# Shaping a nanobody against an archaeal DUF424 protein

The target is a DUF424 domain-containing protein from Archaea: MITMKVTNINGEILLAAADSELVGREFRSGRLHINVKPEFYGEMKVSDETFLSTMNICTIANLVGRHVIDLAIKANFIDPENVINIGDVPHAQMARMPE

The starting nanobody, numbered sequentially along its chain: QVQLVESGGGLVQPGGSLRLSCAASGSIFGVFRRGWYRQAPGKQRELVAHILSSGSTNYADSVKGRFTISRDNAKNTVYLQMNSLKPEDTAVYYCNEIRLGTRGDEIDLSGLYFSWGQGTQVTVSS

Computed backbone of the complex, before any changes:
């Protein structure tokens, strides 16, 4: 399951998406910290298809978890070289020009 | 709190060139994206060009081939080289930075923070 939130901010469409089992958890590795808080990643659970459709329209994405990251890589939204691991938890961000 | 200071704007004839600079007061640590927006009178602010932490660049269709974004990380500065300027390029140009949050010496990957410069006027007129 995927938990996600879409926010319009300064003309950008921000998609924050997380593997649902990670929501409410906190991870640290070295100087990196991620708190998978529902205020940022939302509370709505969506299908893989809904997530991928939203990736198609967003201008900024913040993704956390193996499932969302693997989906985004497979669909060519994320370059695997840009994935950061916080312990065993992968994270990636993406930005593109608005159409 | 990061401060962004633009410079290099001015009045130029059509076909001319300008180079905008944006100096940031903070560390490049945690920077995700720097970019240039512009806003013409009565219009919405639009993203013109950006450079990601990876070094990747992208441009709005209206400026491709004419504008080049670049950076000097040692000076914590981003540039916009604007060539073949047209009257429709007239606008206030804003430097923008998107960075991750910090908590002491840690980077918080779960947030995005926008910082804006004051803007610099570019006027393209005969």

Every structure and change in binding described here is a computed prediction, not a laboratory measurement.

## CDR3 along the target strand

Binder Leu109 lies against target Ile34, Ile86 and His91, its backbone hydrogen-bonded to His33 and Asn62, while binder Ser110 bonds to the target's Asn35 backbone and touches Tyr41. Is it true, as a colleague might claim, that Leu109Pro + Ser110Arg binds more poorly than the starting design, our first incumbent?

Yes, predicted binding falls, and the variant cannot be placed reliably on the target. Proline lacks the backbone NH used in strand pairing and arginine is much bulkier than serine, so either could be responsible.

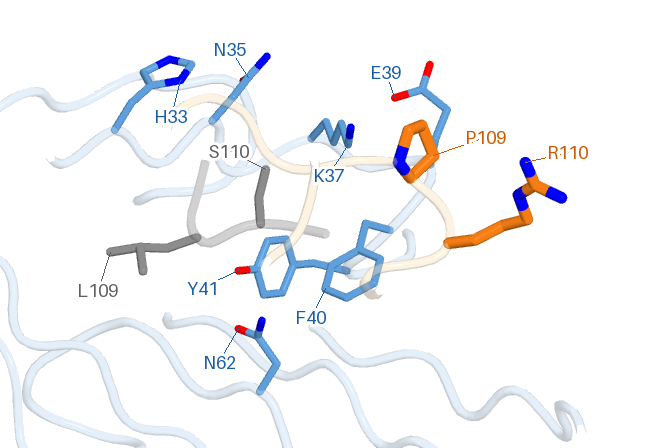
Leu109Pro + Ser110Arg is laid onto the earlier pose near target His33, Asn35, Tyr41 and Asn62, with old side chains gray, new ones orange and target residues blue. The close-ups each come from a single predicted structure, whose polar contacts are dashed; a bond that most other predictions lack is treated as absent in the text.

Binder Thr102 makes no lasting contact with the target. Could Thr102Gly cost the binder some grip?

Yes, the predicted grip loosens, and no dependable pose emerges. Contacts do not explain this, though glycine may leave CDR3 too flexible.

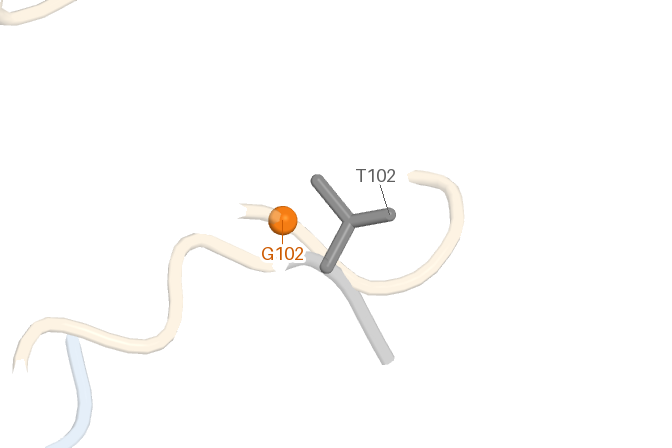
Thr102Gly is shown with no target residue close enough to draw.

Binder Ile107 pairs its backbone with those of target Arg31 and His33 and rests on Leu32. Would dropping Ile107Thr from the panel mean missing a better binder?

No, predicted binding is about the same, and the incumbent stays. Threonine keeps these contacts while a few others shift, perhaps because it branches close to the backbone, as isoleucine does.

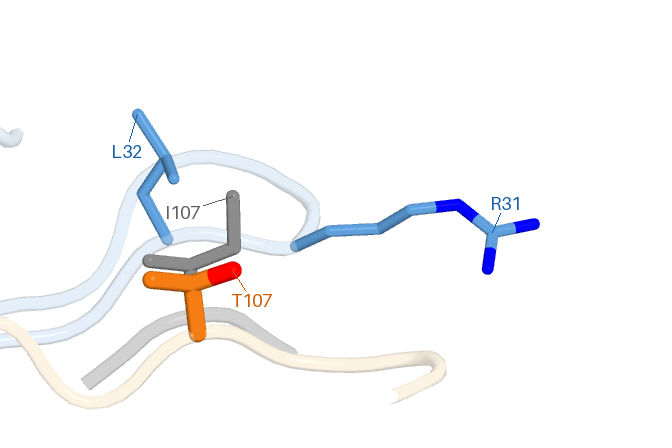
Ile107Thr is shown beside target Arg31 and Leu32.

Leu109Gly removes the side chain that meets target Ile34, Ile86 and His91. Should it count as a gain-of-binding variant?

No, it is predicted to lose binding. Glycine only grazes the target, its backbone bonds are gone, and binder Ser110 lets go of target Asn35 and Tyr41. Leucine appears to anchor this stretch in the starting design.

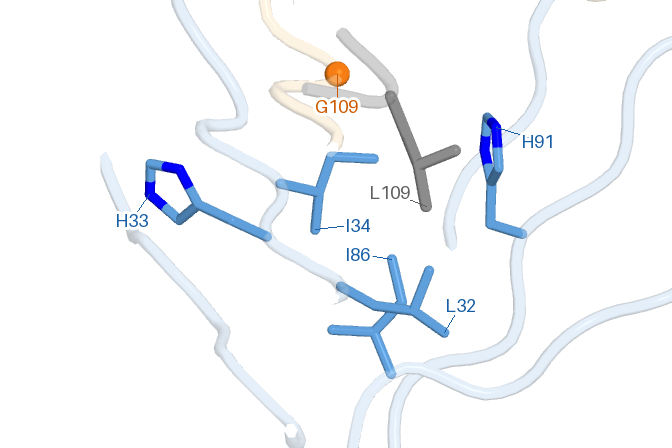
Leu109Gly is shown among target Leu32, His33, Ile34, Ile86 and His91.

In CDR1, binder Phe32 covers target Gln93 and Ala95. Is Phe32Asn + Leu109His, which also replaces the leucine beside target Ile34 and Ile86, a poorer binder than the incumbent?

Yes, it is modelled as poorer, and its placement is uncertain. Both edits put polar groups where hydrophobic ones were packed, a plausible cost that cannot be assigned to either alone.

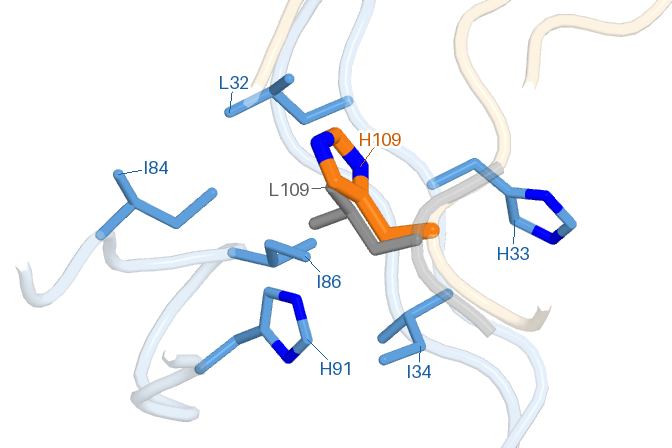
Leu109His is shown near target Ile34, Ile84, Ile86 and His91.

## The surface from target Gln93 to Met97

In CDR2, binder Asn58 leans on target Met97. Would a colleague be justified in thinking that Asn58Ala binds more poorly?

No, it is predicted to bind more strongly and becomes the incumbent. Alanine touches the same methionine, and a small nonpolar group probably suits that greasy side chain better than an amide does.

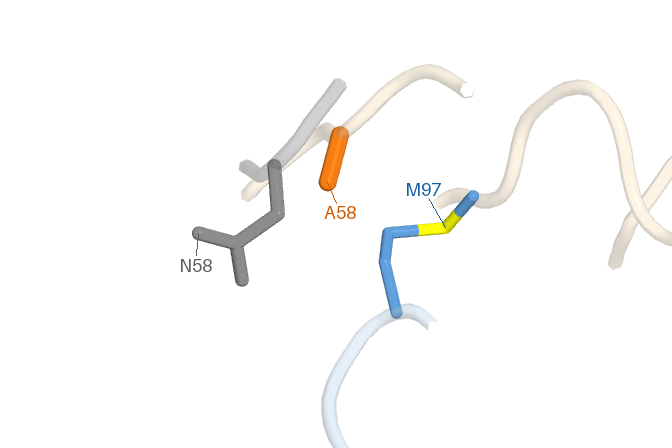
Asn58Ala is shown next to target Met97.

Binder Tyr59 only brushes target Met97, as binder Leu100 does target Gln93. Could Tyr59His + Leu100Lys loosen the binder's hold?

No, the computed hold tightens, and both edits are carried forward. His59 remains a marginal contact, while Lys100 lightly reaches target Ile84, His91 and Gln93. Lysine may suit these partly polar surroundings, but such faint contacts establish neither the reason nor which edit helps.

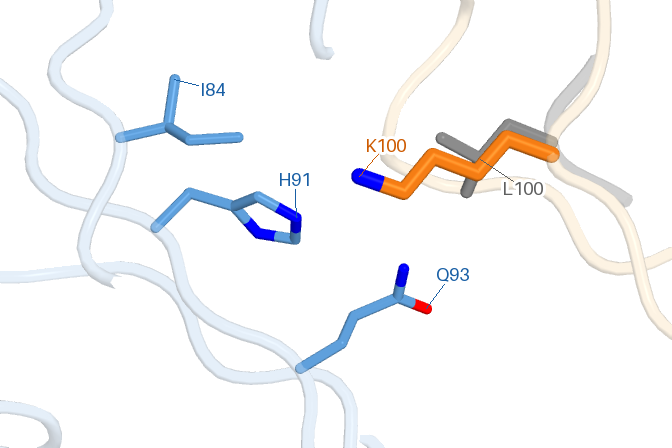
Leu100Lys is shown with target Ile84, His91 and Gln93.

Binder Arg33 forms a salt bridge with target Glu12, and binder His50 sits against target Ala95 and Arg96. If we set Arg33Leu + His50Asn aside, would we overlook a better binder?

No, predicted binding declines. Leucine merely skims target Ala95, and asparagine skims Met97. Losing the charge pair, the histidine's packing or both is the likely cause.

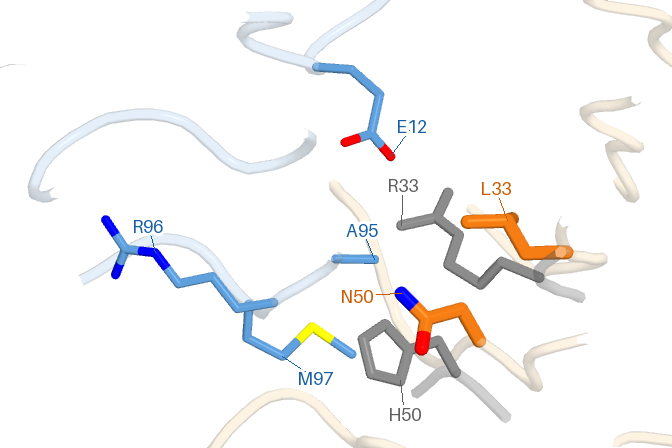
Arg33Leu + His50Asn is shown with target Glu12, Ala95, Arg96 and Met97.

## The patch around target Leu14

Binder Leu112 touches target Leu14. Should Leu112Tyr be considered a gain-of-binding variant?

Yes, it gains predicted binding and takes over as incumbent. Tyrosine keeps target Leu14, extends to Phe40, Ile60 and Asn62, and hydrogen-bonds to Gln93, which binder Lys100 now bonds to as well. The ring seems to fill space that leucine leaves empty while bringing a hydroxyl to a polar partner.

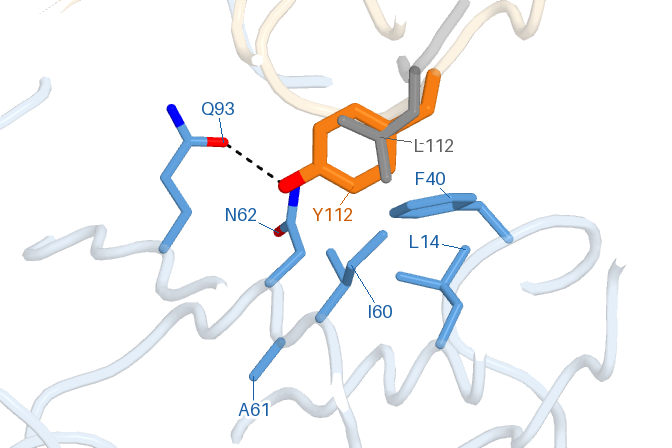
Leu112Tyr is shown among target Leu14, Phe40, Ile60, Asn62 and Gln93.

Ala58Tyr + Tyr112His changes both that ring and the alanine beside target Met97. Is this variant a poorer binder than the incumbent?

Yes, it is expected to be poorer. Tyr58 still meets target Met97, and His112 retains most of tyrosine's contacts but loses target Ile60. Binder Phe32 also slips off target Ala95. The smaller ring may fill the patch less well, though bulk at position 58 could contribute.

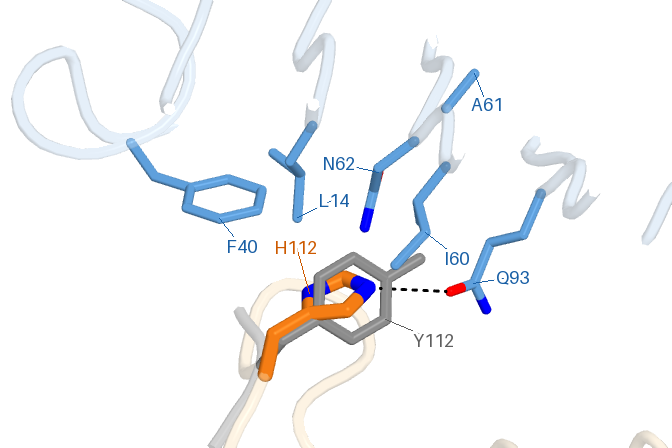
Tyr112His is shown among target Leu14, Phe40, Ile60, Asn62 and Gln93.

## CDR3 and CDR1 across the target's strands

Binder Ile107 still rests on target Leu32 and pairs with the backbone on either side. Suppose a colleague says Ile107Val binds more poorly: do you agree?

No, computed binding is comparable, and isoleucine stays. Valine preserves the same contacts, suggesting that a compact, branched side chain is enough.

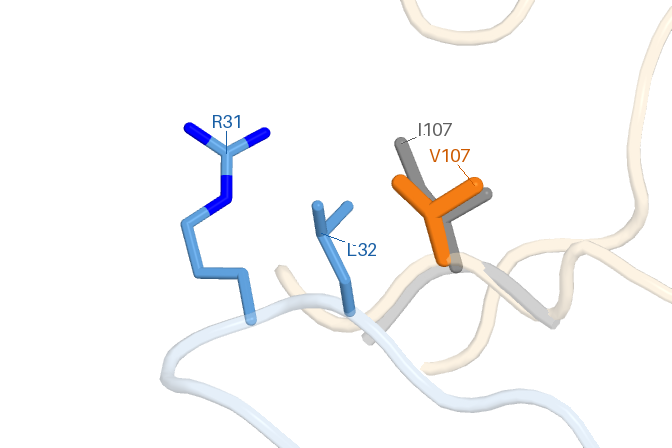
Ile107Val is shown beside target Arg31 and Leu32.

Binder Leu109 remains against target Ile34, Ile86 and His91. Could Leu109Gly cost the present incumbent some grip?

No, the predicted grip stays about as before, although the edit is not adopted. This time glycine keeps the backbone bonds to target His33 and Asn62 despite losing the packing. The edits gained since the start, perhaps especially Leu112Tyr, may now steady the loop. An edit's effect can depend on the design that receives it.

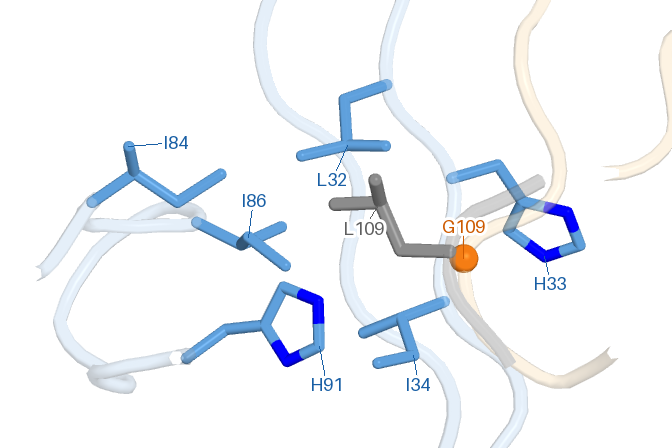
Leu109Gly is shown near target His33, Ile34, Ile84, Ile86 and His91.

Binder Phe32 lies over target Gln93 and Ala95, and binder Asp105 touches target Arg31. Would leaving out Phe32Trp + Asp105Gln mean missing a better binder?

Yes, it is predicted to bind better, and both edits join the incumbent. Tryptophan keeps phenylalanine's contacts and adds target Ile60, while glutamine scarcely reaches Arg31. The broader ring is an appealing explanation, but neither edit is tested alone.

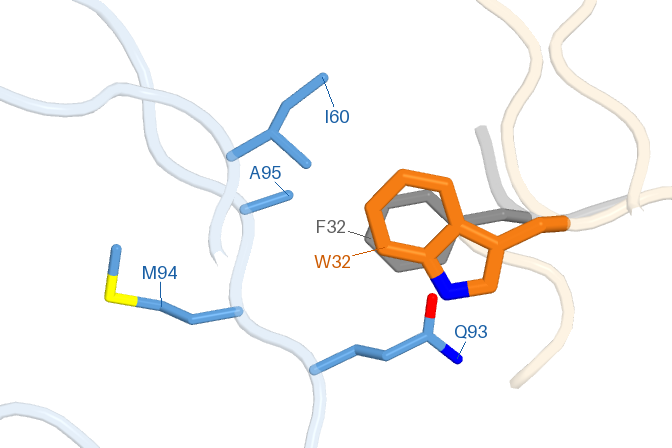
Phe32Trp is shown with target Ile60, Gln93, Met94 and Ala95.

Binder Ile107 and Leu109 both touch target Leu32, and the latter also meets target Ile34, Ile86 and His91. Does Ile107Phe + Leu109Phe qualify as a gain-of-binding variant?

No, it suffers a large predicted loss. The backbone pairing survives and Phe109 adds target Ile84, but Phe107 leaves Leu32. Binder Lys100 loses its bond to target Gln93, and binder Arg103 approaches the similarly charged target Arg28. The rings may be pushing the loop out of shape.

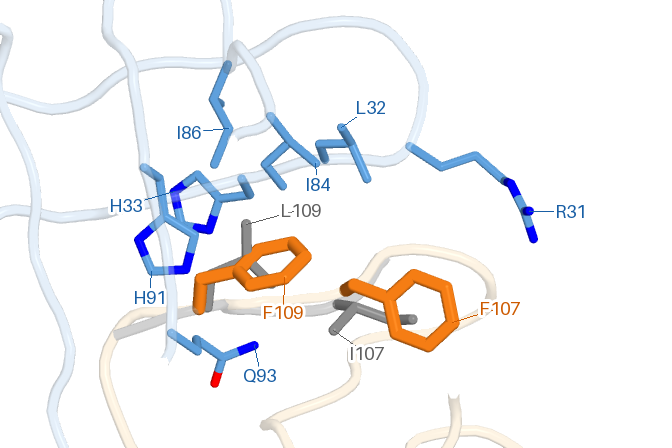
Ile107Phe + Leu109Phe is shown with target Arg31, Leu32, His33, Ile84, Ile86 and His91.

Binder Tyr112 nestles against target Leu14, Phe40 and Ile60 and now hydrogen-bonds to both Asn62 and Gln93. Is Tyr112Met a poorer binder than the incumbent?

Yes, it is modelled as poorer. Methionine keeps much of the packing but loses target Asn62 and the hydrogen bonds. Alongside the leucine and histidine variants, this suggests that the site rewards a large ring with a polar tip.

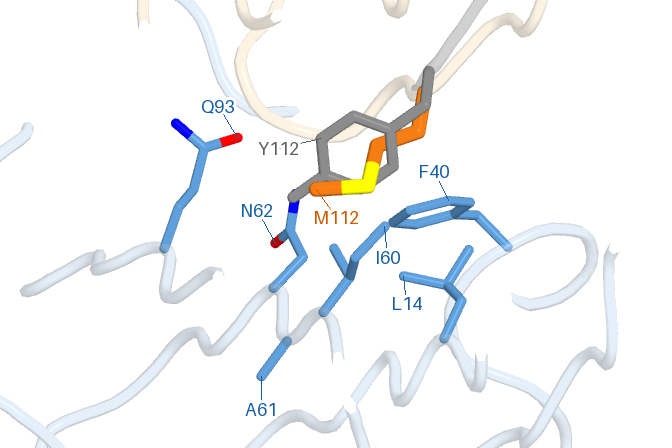
Tyr112Met is shown among target Leu14, Phe40, Ile60, Asn62 and Gln93.

## Beside target Arg31 and Leu32

Binder Arg99 has no consistent target partner, whereas binder Ile107 runs along target Arg31 to His33. Would we miss a better binder by discarding Arg99Ser + Ile107Phe?

No, predicted binding declines steeply. Serine finds no steady partner and phenylalanine keeps the old contacts, but binder Arg103 again nears target Arg28. Repulsion or an altered loop shape could be involved.

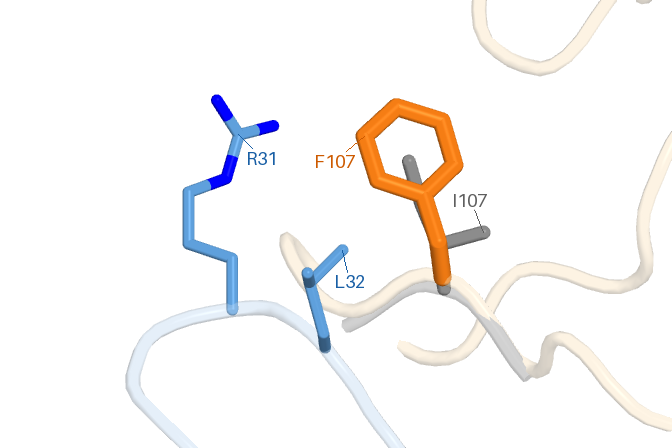
Ile107Phe is shown beside target Arg31 and Leu32.

Arg33Ile + Ile107Phe replaces the binder's partners for target Glu12 and Leu32. Should we call it a gain-of-binding variant?

No, it loses predicted binding. Phe107 holds its contacts, but Ile33 gives up the salt bridge and only grazes target Ile60 and Ala95. Binder Tyr112 also leaves target Ile60. The missing charge pair may matter, though its share is not isolated.

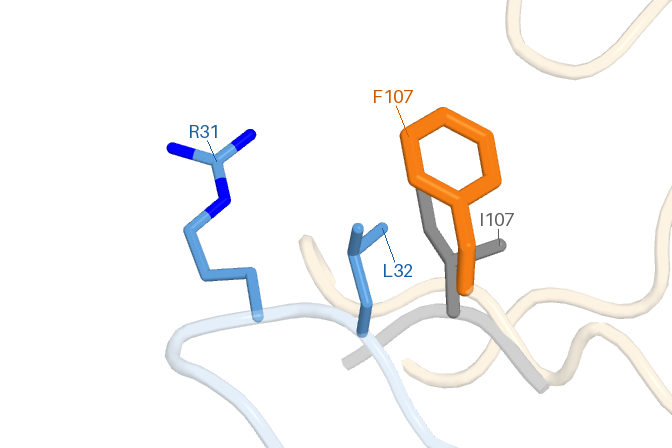
Ile107Phe is shown with target Arg31 and Leu32.

Binder Ser56 makes no stable contact, while binder Ile107 rests on target Leu32. Is a colleague's hunch that Ser56Gln + Ile107Phe binds more poorly borne out?

Yes, the prediction agrees. Glutamine gains no lasting contact and phenylalanine retains isoleucine's partners, so the contacts leave this loss unexplained.

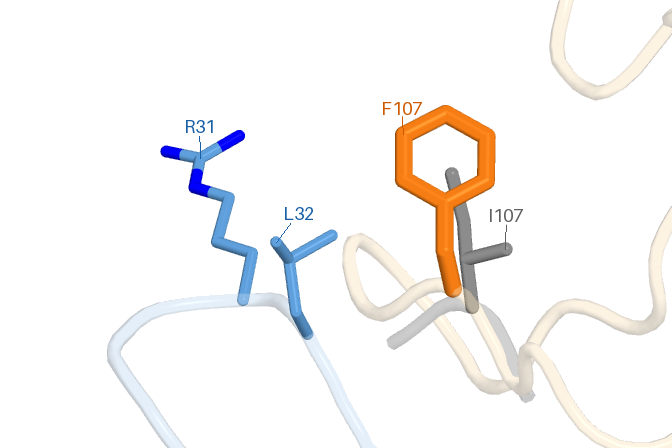
Ile107Phe is shown next to target Arg31 and Leu32.

Could Ile107Phe alone, replacing the isoleucine that touches target Leu32 and pairs with Arg31 and His33, cost some grip?

Yes, the predicted grip loosens, even though those contacts persist. Since threonine and valine are tolerated in earlier incumbents, the position probably prefers compact, β-branched residues, which favor an extended backbone. The steeper losses with Leu109Phe or Arg99Ser suggest that those edits add harm, at least alongside this one.

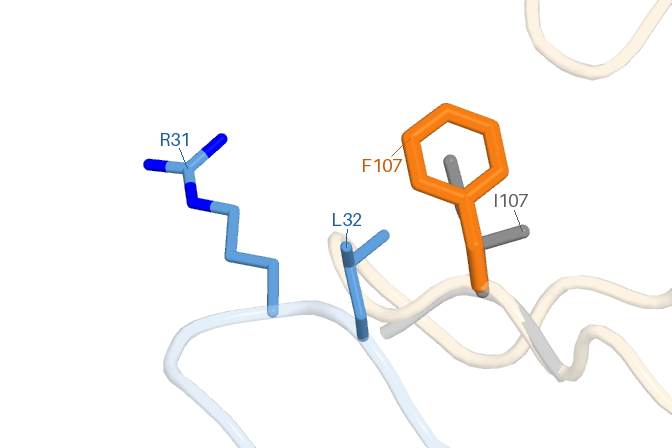
Ile107Phe is shown near target Arg31 and Leu32.

## The whole interface

The best design carries Phe32Trp + Asn58Ala + Tyr59His + Leu100Lys + Asp105Gln + Leu112Tyr. It is predicted to bind far better than the starting nanobody, with a confidently modelled interface.

Its sequence is: QVQLVESGGGLVQPGGSLRLSCAASGSIFGVWRRGWYRQAPGKQRELVAHILSSGSTAHADSVKGRFTISRDNAKNTVYLQMNSLKPEDTAVYYCNEIRKGTRGQEIDLSGYYFSWGQGTQVTVSS

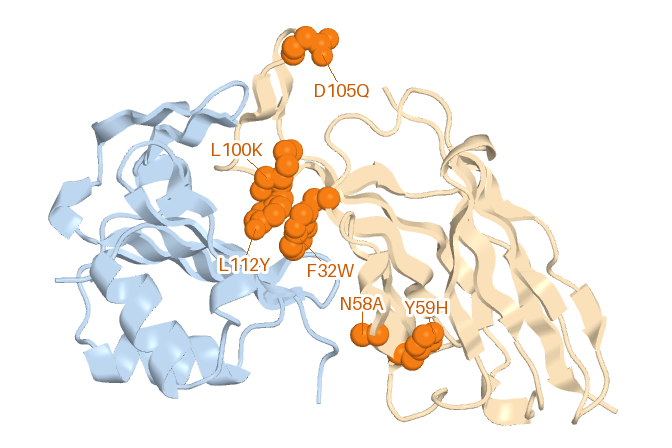
The final complex is shown with the target pale blue, the binder pale orange and side chains that differ from the start as orange spheres.

What, then, does this target want? The predictions favor a CDR3 that pairs its backbone with target Arg31 and His33, with a β-branched residue at binder position 107. Leucine at 109 supplies hydrophobic packing, though it matters less in an improved design. Tyrosine is the best residue tried at 112, where it combines packing with hydrogen bonds to target Asn62 and Gln93.

Around this core, they favor a small nonpolar residue at binder position 58, against target Met97. Binder Trp32 covers target Ile60, Gln93 and Ala95, and binder Lys100 bonds to target Gln93, although each arrives with a companion edit. The favored design also retains binder His50 against target Ala95 to Met97, and the salt bridges from binder Arg33 to target Glu12 and from binder Glu106 to target Arg28.

On the binder, the predictions argue against phenylalanine at 107, methionine at 112 and the combinations that remove Arg33 or put proline, histidine or phenylalanine at 109. They also counsel care with Thr102 and possibly Arg99, which may support the binding loop without steadily touching the target.